Side-chain swaps in a minibinder against an XRE family transcriptional regulator

Target, an XRE family transcriptional regulator from Bacilli: MLRITLAAARVNVGMKQEEAAEALSAILGEKVTRQKVAYYEQHPDDTPIKFANAFSKIYNISRDNIFFNCESTLSYTIKNRREVS

Starting binder, 94 residues: DEEEDYDEDEDDLLAAIAALFQLPDQYKEDKGDPKILKFAFRYLKRAIELLEKMKNPKKRKSIKKQIKKIIRFFKKHESDEFKEQLKKLLKKLQ

A model of the two together, with the target as the first chain:
Amino acid sequence: MLRITLAAARVNVGMKQEEAAEALSAILGEKVTRQKVAYYEQHPDDTPIKFANAFSKIYNISRDNIFFNCESTLSYTIKNRREVS
Amino acid sequence: DEEEDYDEDEDDLLAAIAALFQLPDQYKEDKGDPKILKFAFRYLKRAIELLEKMKNPKKRKSIKKQIKKIIRFFKKHESDEFKEQLKKLLKKLQ
Repeated sequence: MLRITLAAARVNVGMKQEEAAEALSAILGEKVTRQKVAYYEQHPDDTPIKFANAFSKIYNISRDNIFFNCESTLSYTIKNRREVS
Repeated sequence: DEEEDYDEDEDDLLAAIAALFQLPDQYKEDKGDPKILKFAFRYLKRAIELLEKMKNPKKRKSIKKQIKKIIRFFKKHESDEFKEQLKKLLKKLQ
């Protein structure tokens, strides 16, 4: 199965980081800066699930084809612990 | 003021190159998944376009060598039709 980095996914669709930030802002309904896009590209394991879904939509590629470096189980476990407690 | 206000085209080129270096291993793992070949071609095209914008001649030369190596890998492992597309990309790098 193909797996590429976030930066590669953005480059694949020909978007600049500023354009990605604008598209994310529209999907998420909150301000997303270019610096935040750059941050997730350098620290993919810090990418929240809602941003992973938004990236998948704006880059027109499945989340399964993007390498976020952190295990989905780890991100899910952290979120579940905070919601349960 | 900001040294970090870096060349976004250079960062994009490095991202495309990083993806291209990973694709041979993924291609071997997935036995010629056509999605991998489609993405390889798109990244090669993008990388060549971005390389033409690069102003640092040392970096441009080094990256050009890396792109040529990746193109040669896929030329050896693909059909004649795909090989012709890759030959066109190699000509652009000259």

The site runs mainly from target Met1 to Gln17, joined by Ile61 and Asn65. The target offers hydrophobic surface at Leu2, Ile4, Ala7, Ala8 and Val11, an amide at Asn12, and positive charge at Arg10 and Lys16. The binder meets it chiefly with its first two helices. All structures and binding outcomes here are computed, not measured.

1. Q: What does F39E+L50E do to the starting design?

A: Computed binding goes down. In binder helix 2, Phe39 rests against target Leu2, Asn12 and Ile61, while Leu50 grazes target Lys16. The variant cannot be placed reliably, but a carboxylate probably suits the largely hydrophobic surroundings of position 39 poorly. The starting design remains the running best.

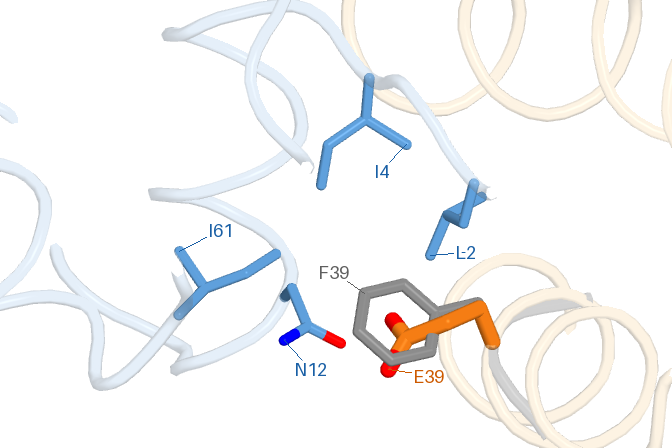
F39E is shown by target Leu2, Ile4, Asn12 and Ile61, with the old side chain gray, the new one orange and target residues blue. Dashes in these pictures mark polar contacts in a single prediction; some don't hold up in repeat predictions, and the text doesn't count them.

2. Q: How does E8Y+D30Y fare?

A: It is predicted to bind worse. Binder Glu8, in helix 1, touches target Gln17 and hydrogen-bonds to its backbone, while binder Asp30 has no stable partner. The new contacts are uncertain, though tyrosine may fit less well than an acid near the target's positive charges.

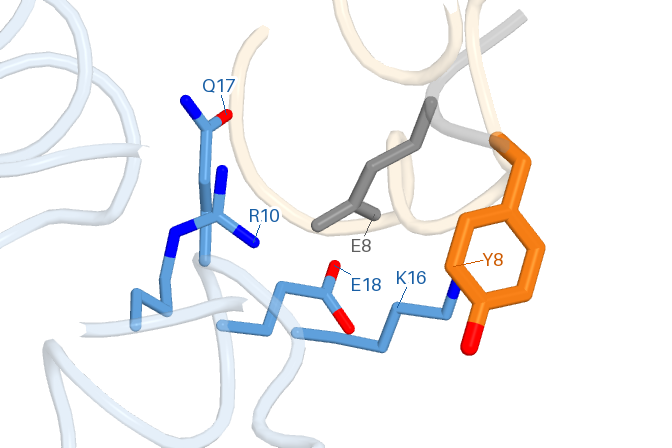
E8Y is shown with target Arg10, Lys16, Gln17 and Glu18.

3. Q: What follows from A19E+L23E?

A: The pair is expected to hurt badly. In binder helix 1, Ala19 and Leu23 just reach target Ala8 and Leu2, respectively. No dependable complex emerges with the glutamates, perhaps because they would have to shed water beside nonpolar groups.

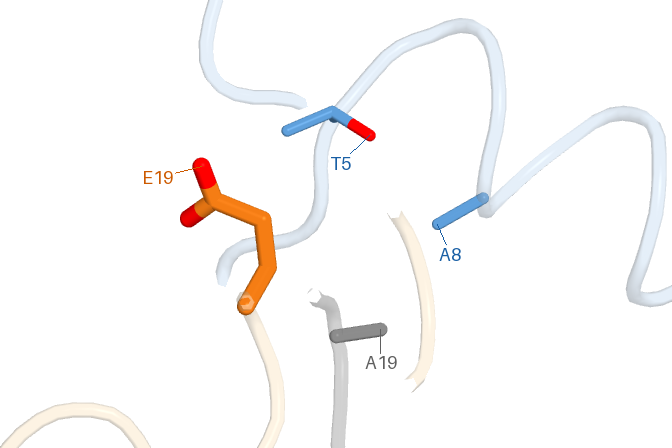
A19E appears beside target Thr5 and Ala8.

4. Q: What is the effect of D1S+K58R?

A: Computed binding goes up, and this variant becomes the running best. Neither the binder's first residue nor position 58 in helix 3 holds a lasting target contact, before or after, so the contacts do not explain the gain.

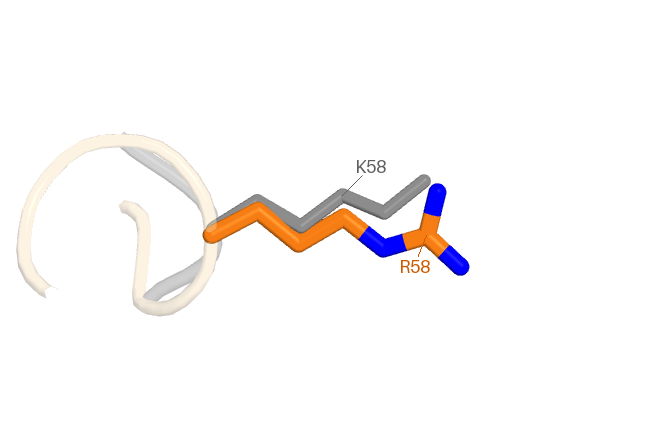
K58R is shown with no target residue near enough to draw.

5. Q: How does Y6W+E8D compare?

A: It is predicted to be deleterious. In the running best, binder Tyr6 and Glu8 both hydrogen-bond to target Gln17, and Glu8 forms a salt bridge with target Arg10. Trp6 finds no partner, and the shorter Asp8 only brushes target Lys16. The binder also shifts, so the cause is hard to isolate.

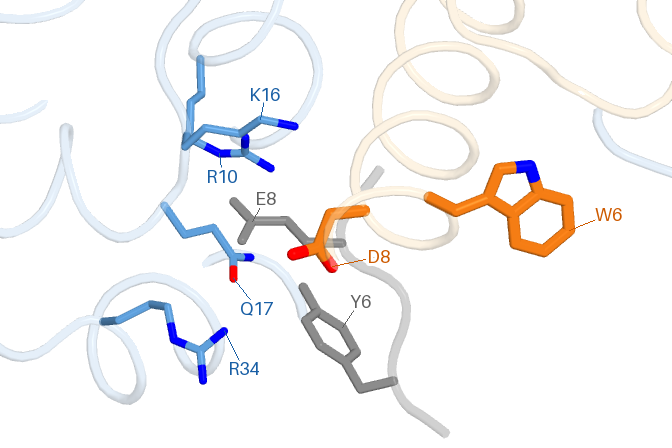
E8D and Y6W are shown with target Arg10, Lys16, Gln17 and Arg34.

6. Q: What happens with Q26R+I36M?

A: Computed binding falls sharply. Binder Gln26 hydrogen-bonds to the backbone of target Met1, and both it and binder Ile36 lie against target Leu2. The variant has no trustworthy placement. Its longer side chains may crowd this end of the target.

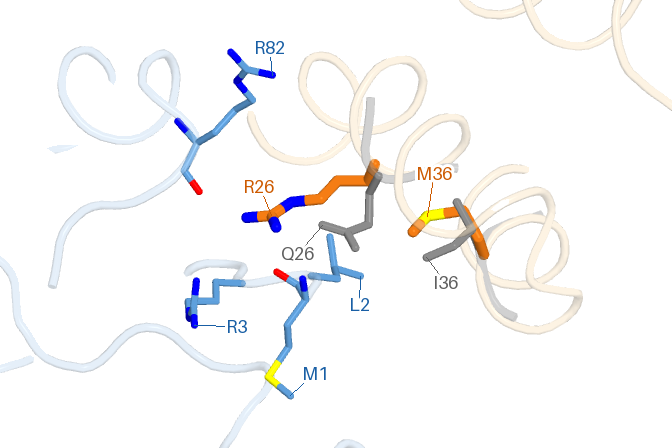
Q26R and I36M appear with target Met1, Leu2, Arg3 and Arg82.

7. Q: What about L14A+I36K?

A: This variant is predicted to bind far worse, and its position on the target is unresolved. Lysine puts charge where binder Ile36 meets target Leu2, a plausible mismatch. Binder Leu14 has no regular target contact, but trimming it could disturb the binder's own fold.

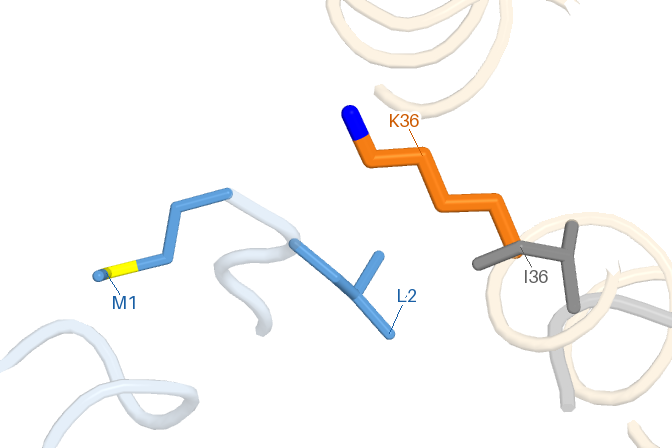
I36K is shown beside target Met1 and Leu2.

8. Q: What does F21K+F39M do?

A: The pair is expected to help, and both swaps join the running best. Binder position 21 stays off the target. Where Phe39 touches target Leu2, Asn12 and Ile61, Met39 keeps the Leu2 contact and hydrogen-bonds to Asn12 through its own backbone. A flexible hydrophobic chain may settle more easily here, although either swap could be responsible.

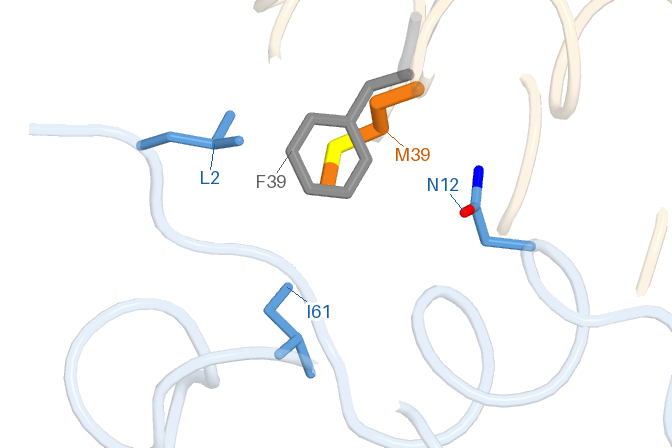
F39M is shown with target Leu2, Asn12 and Ile61.

9. Q: How does A16E+Y43K turn out?

A: It is predicted to be strongly deleterious. Binder Ala16 skims target Val11, while binder Tyr43 covers target Ala8 and Asn12 and hydrogen-bonds to the Ala8 backbone. The variant gives no reliable complex, possibly because two charges now face a mostly nonpolar surface.

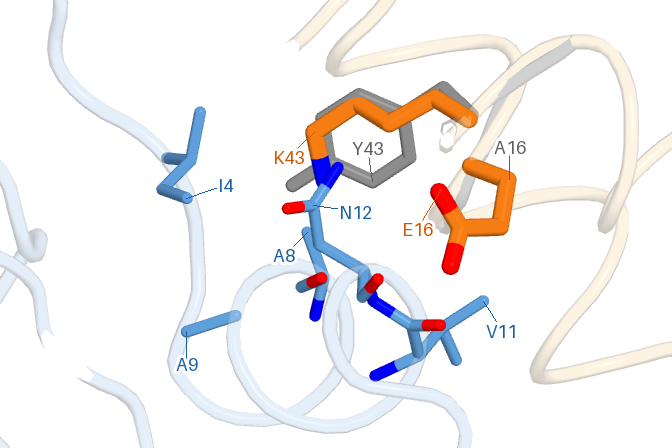
Y43K and A16E appear with target Ile4, Ala8, Ala9, Val11 and Asn12.

10. Q: What comes of Y6M+E8F?

A: Computed binding drops steeply, leaving no clear binding geometry. Neither new side chain can reproduce the hydrogen bonds of binder Tyr6 and Glu8 to target Gln17, or the salt bridge to target Arg10. Hydrophobic groups seem ill suited to this polar edge.

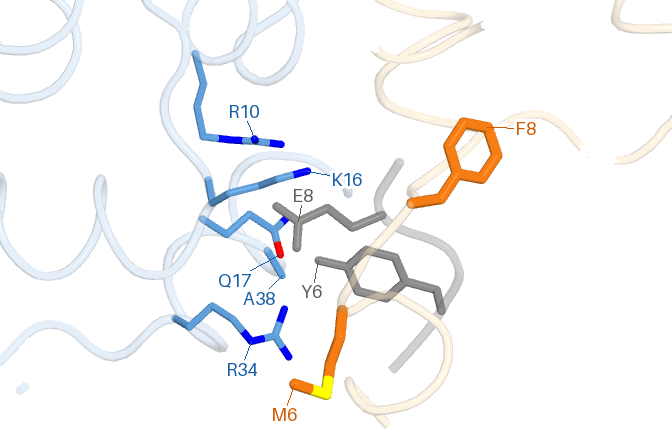
E8F and Y6M are shown with target Arg10, Lys16, Gln17 and Arg34.

11. Q: What is the result of A15T+Y43L?

A: The variant is predicted to bind better and becomes the running best. Binder Thr15 keeps alanine's contacts with target Ala7 and Ala8 and also reaches Val11. Binder Leu43 stays against target Asn12 but gives up tyrosine's packing and hydrogen bond at target Ala8. Fuller coverage by threonine may outweigh that loss, but the swaps are not tested separately.

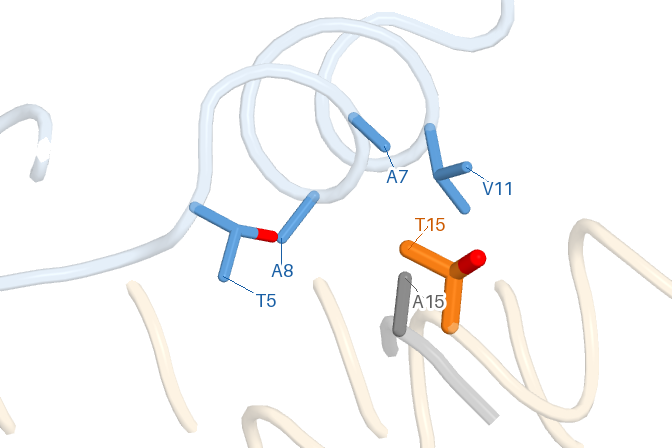
A15T is shown with target Thr5, Ala7, Ala8 and Val11.

12. Q: How does D30A+L50V perform?

A: These swaps are expected to hurt. In the running best, binder loop residue Asp30 hydrogen-bonds to the backbone of target Met1, which alanine's side chain cannot do. Binder Val50 also loses leucine's faint contact with target Val11. Either loss could contribute.

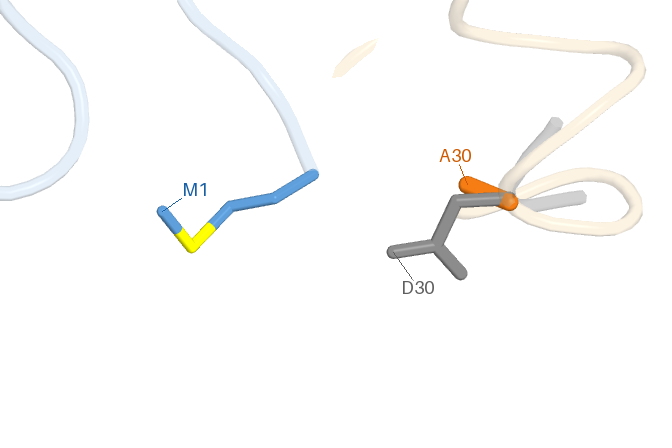
D30A appears beside target Met1.

13. Q: What does E8D+R42Q bring?

A: Computed binding is about unchanged, and the running best stands. Binder Asp8 loses the salt bridge to target Arg10 and sits near the like-charged target Glu18. Binder Gln42 only grazes target Asn12, where Arg42 hydrogen-bonds to both side chain and backbone. The contacts do not explain why this costs so little.

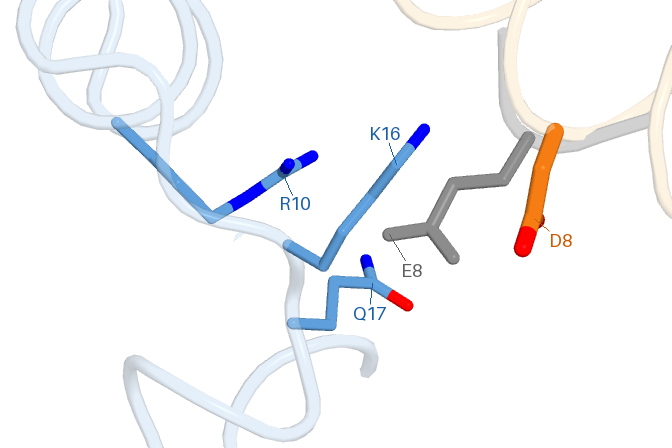
E8D is shown with target Arg10, Lys16 and Gln17.

14. Q: Where does L23I+D33F lead?

A: Computed binding goes far down. Binder Ile23 sits more firmly on target Leu2 than leucine does, but Phe33 loses the hydrogen bond from binder Asp33 to the Leu2 backbone. Binder Asp30 also lets go of target Met1, suggesting that a loosened loop outweighs the added packing.

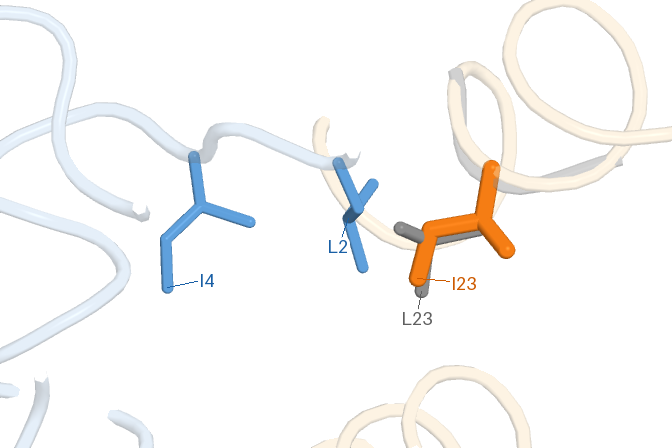
L23I appears with target Leu2 and Ile4.

15. Q: How does K35V+L43H fare?

A: It is predicted to bind much worse. Binder Val35 retains little of lysine's contact with target Leu2. Unlike leucine, binder His43 hydrogen-bonds to target Asn12 and the Ala8 backbone. Those bonds may not repay the cost of burying a polar ring, or the loss at position 35 may dominate.

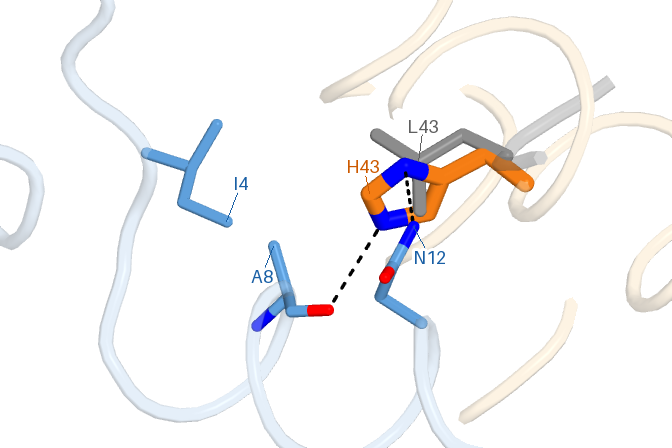
L43H is shown with target Ile4, Ala8 and Asn12.

16. Q: What happens with M39Q+R42L?

A: The pair is predicted to be deleterious. Binder Gln39 still touches target Leu2 and hydrogen-bonds to Asn12, but lacks methionine's contact with target Ile4. Binder Leu42 rests on target Asn12 without arginine's hydrogen bonds. Since variant 13 tolerates losing those bonds, polarity at position 39 is the likelier cause.

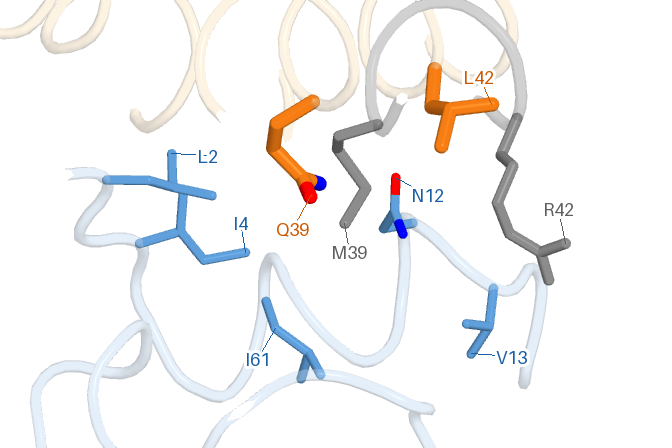
M39Q and R42L appear with target Leu2, Ile4, Asn12, Val13 and Ile61.

17. Q: What is the effect of Q22L+R42K?

A: It is predicted to be roughly neutral and is not carried forward. Binder Gln22 has no consistent partner, and Leu22 merely brushes target Phe67. Binder Lys42 keeps arginine's packing against target Asn12 without the hydrogen bonds, again suggesting that they are dispensable.

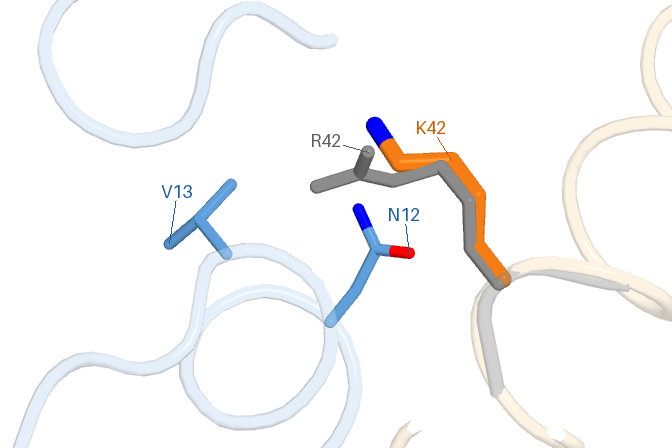
R42K is shown beside target Asn12 and Val13.

The best design overall is variant 11, which carries D1S+A15T+F21K+F39M+Y43L+K58R and is predicted to bind far better than the start, with a confidently modelled interface.

Final binder: SEEEDYDEDEDDLLTAIAALKQLPDQYKEDKGDPKILKMAFRLLKRAIELLEKMKNPRKRKSIKKQIKKIIRFFKKHESDEFKEQLKKLLKKLQ

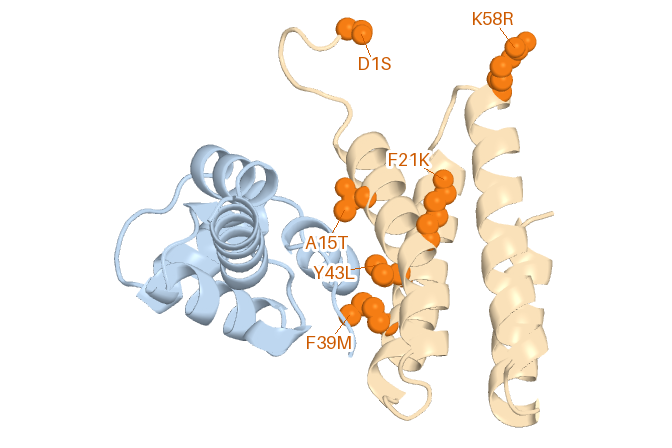
The whole final complex is shown with the target pale blue, the binder pale orange and side chains that differ from the start as orange spheres.

The predictions favor an uncharged center, with binder Thr15 against target Ala7, Ala8 and Val11, binder Met39 against target Leu2, Ile4 and Asn12, and binder Leu43 on target Asn12. Around it, binder Lys35 and Ile36 cover target Leu2, and binder Arg46 lies on target Val11 and Asn12. Binder position 42 appears to accept arginine, lysine or glutamine.

At the edges, the predictions favor polar partners. Acids at binder positions 8, 9 and 12 face target Arg10 and Lys16, while binder Gln26, Asp30 and Asp33 hydrogen-bond to the target backbone from Met1 to Arg3.

They disfavor charge at binder positions 16, 19, 23, 36, 39 and 43, aromatic rings at position 8, and nonpolar replacements for the loop aspartates at 30 and 33. Because every variant combines two swaps, each single-position preference remains an inference.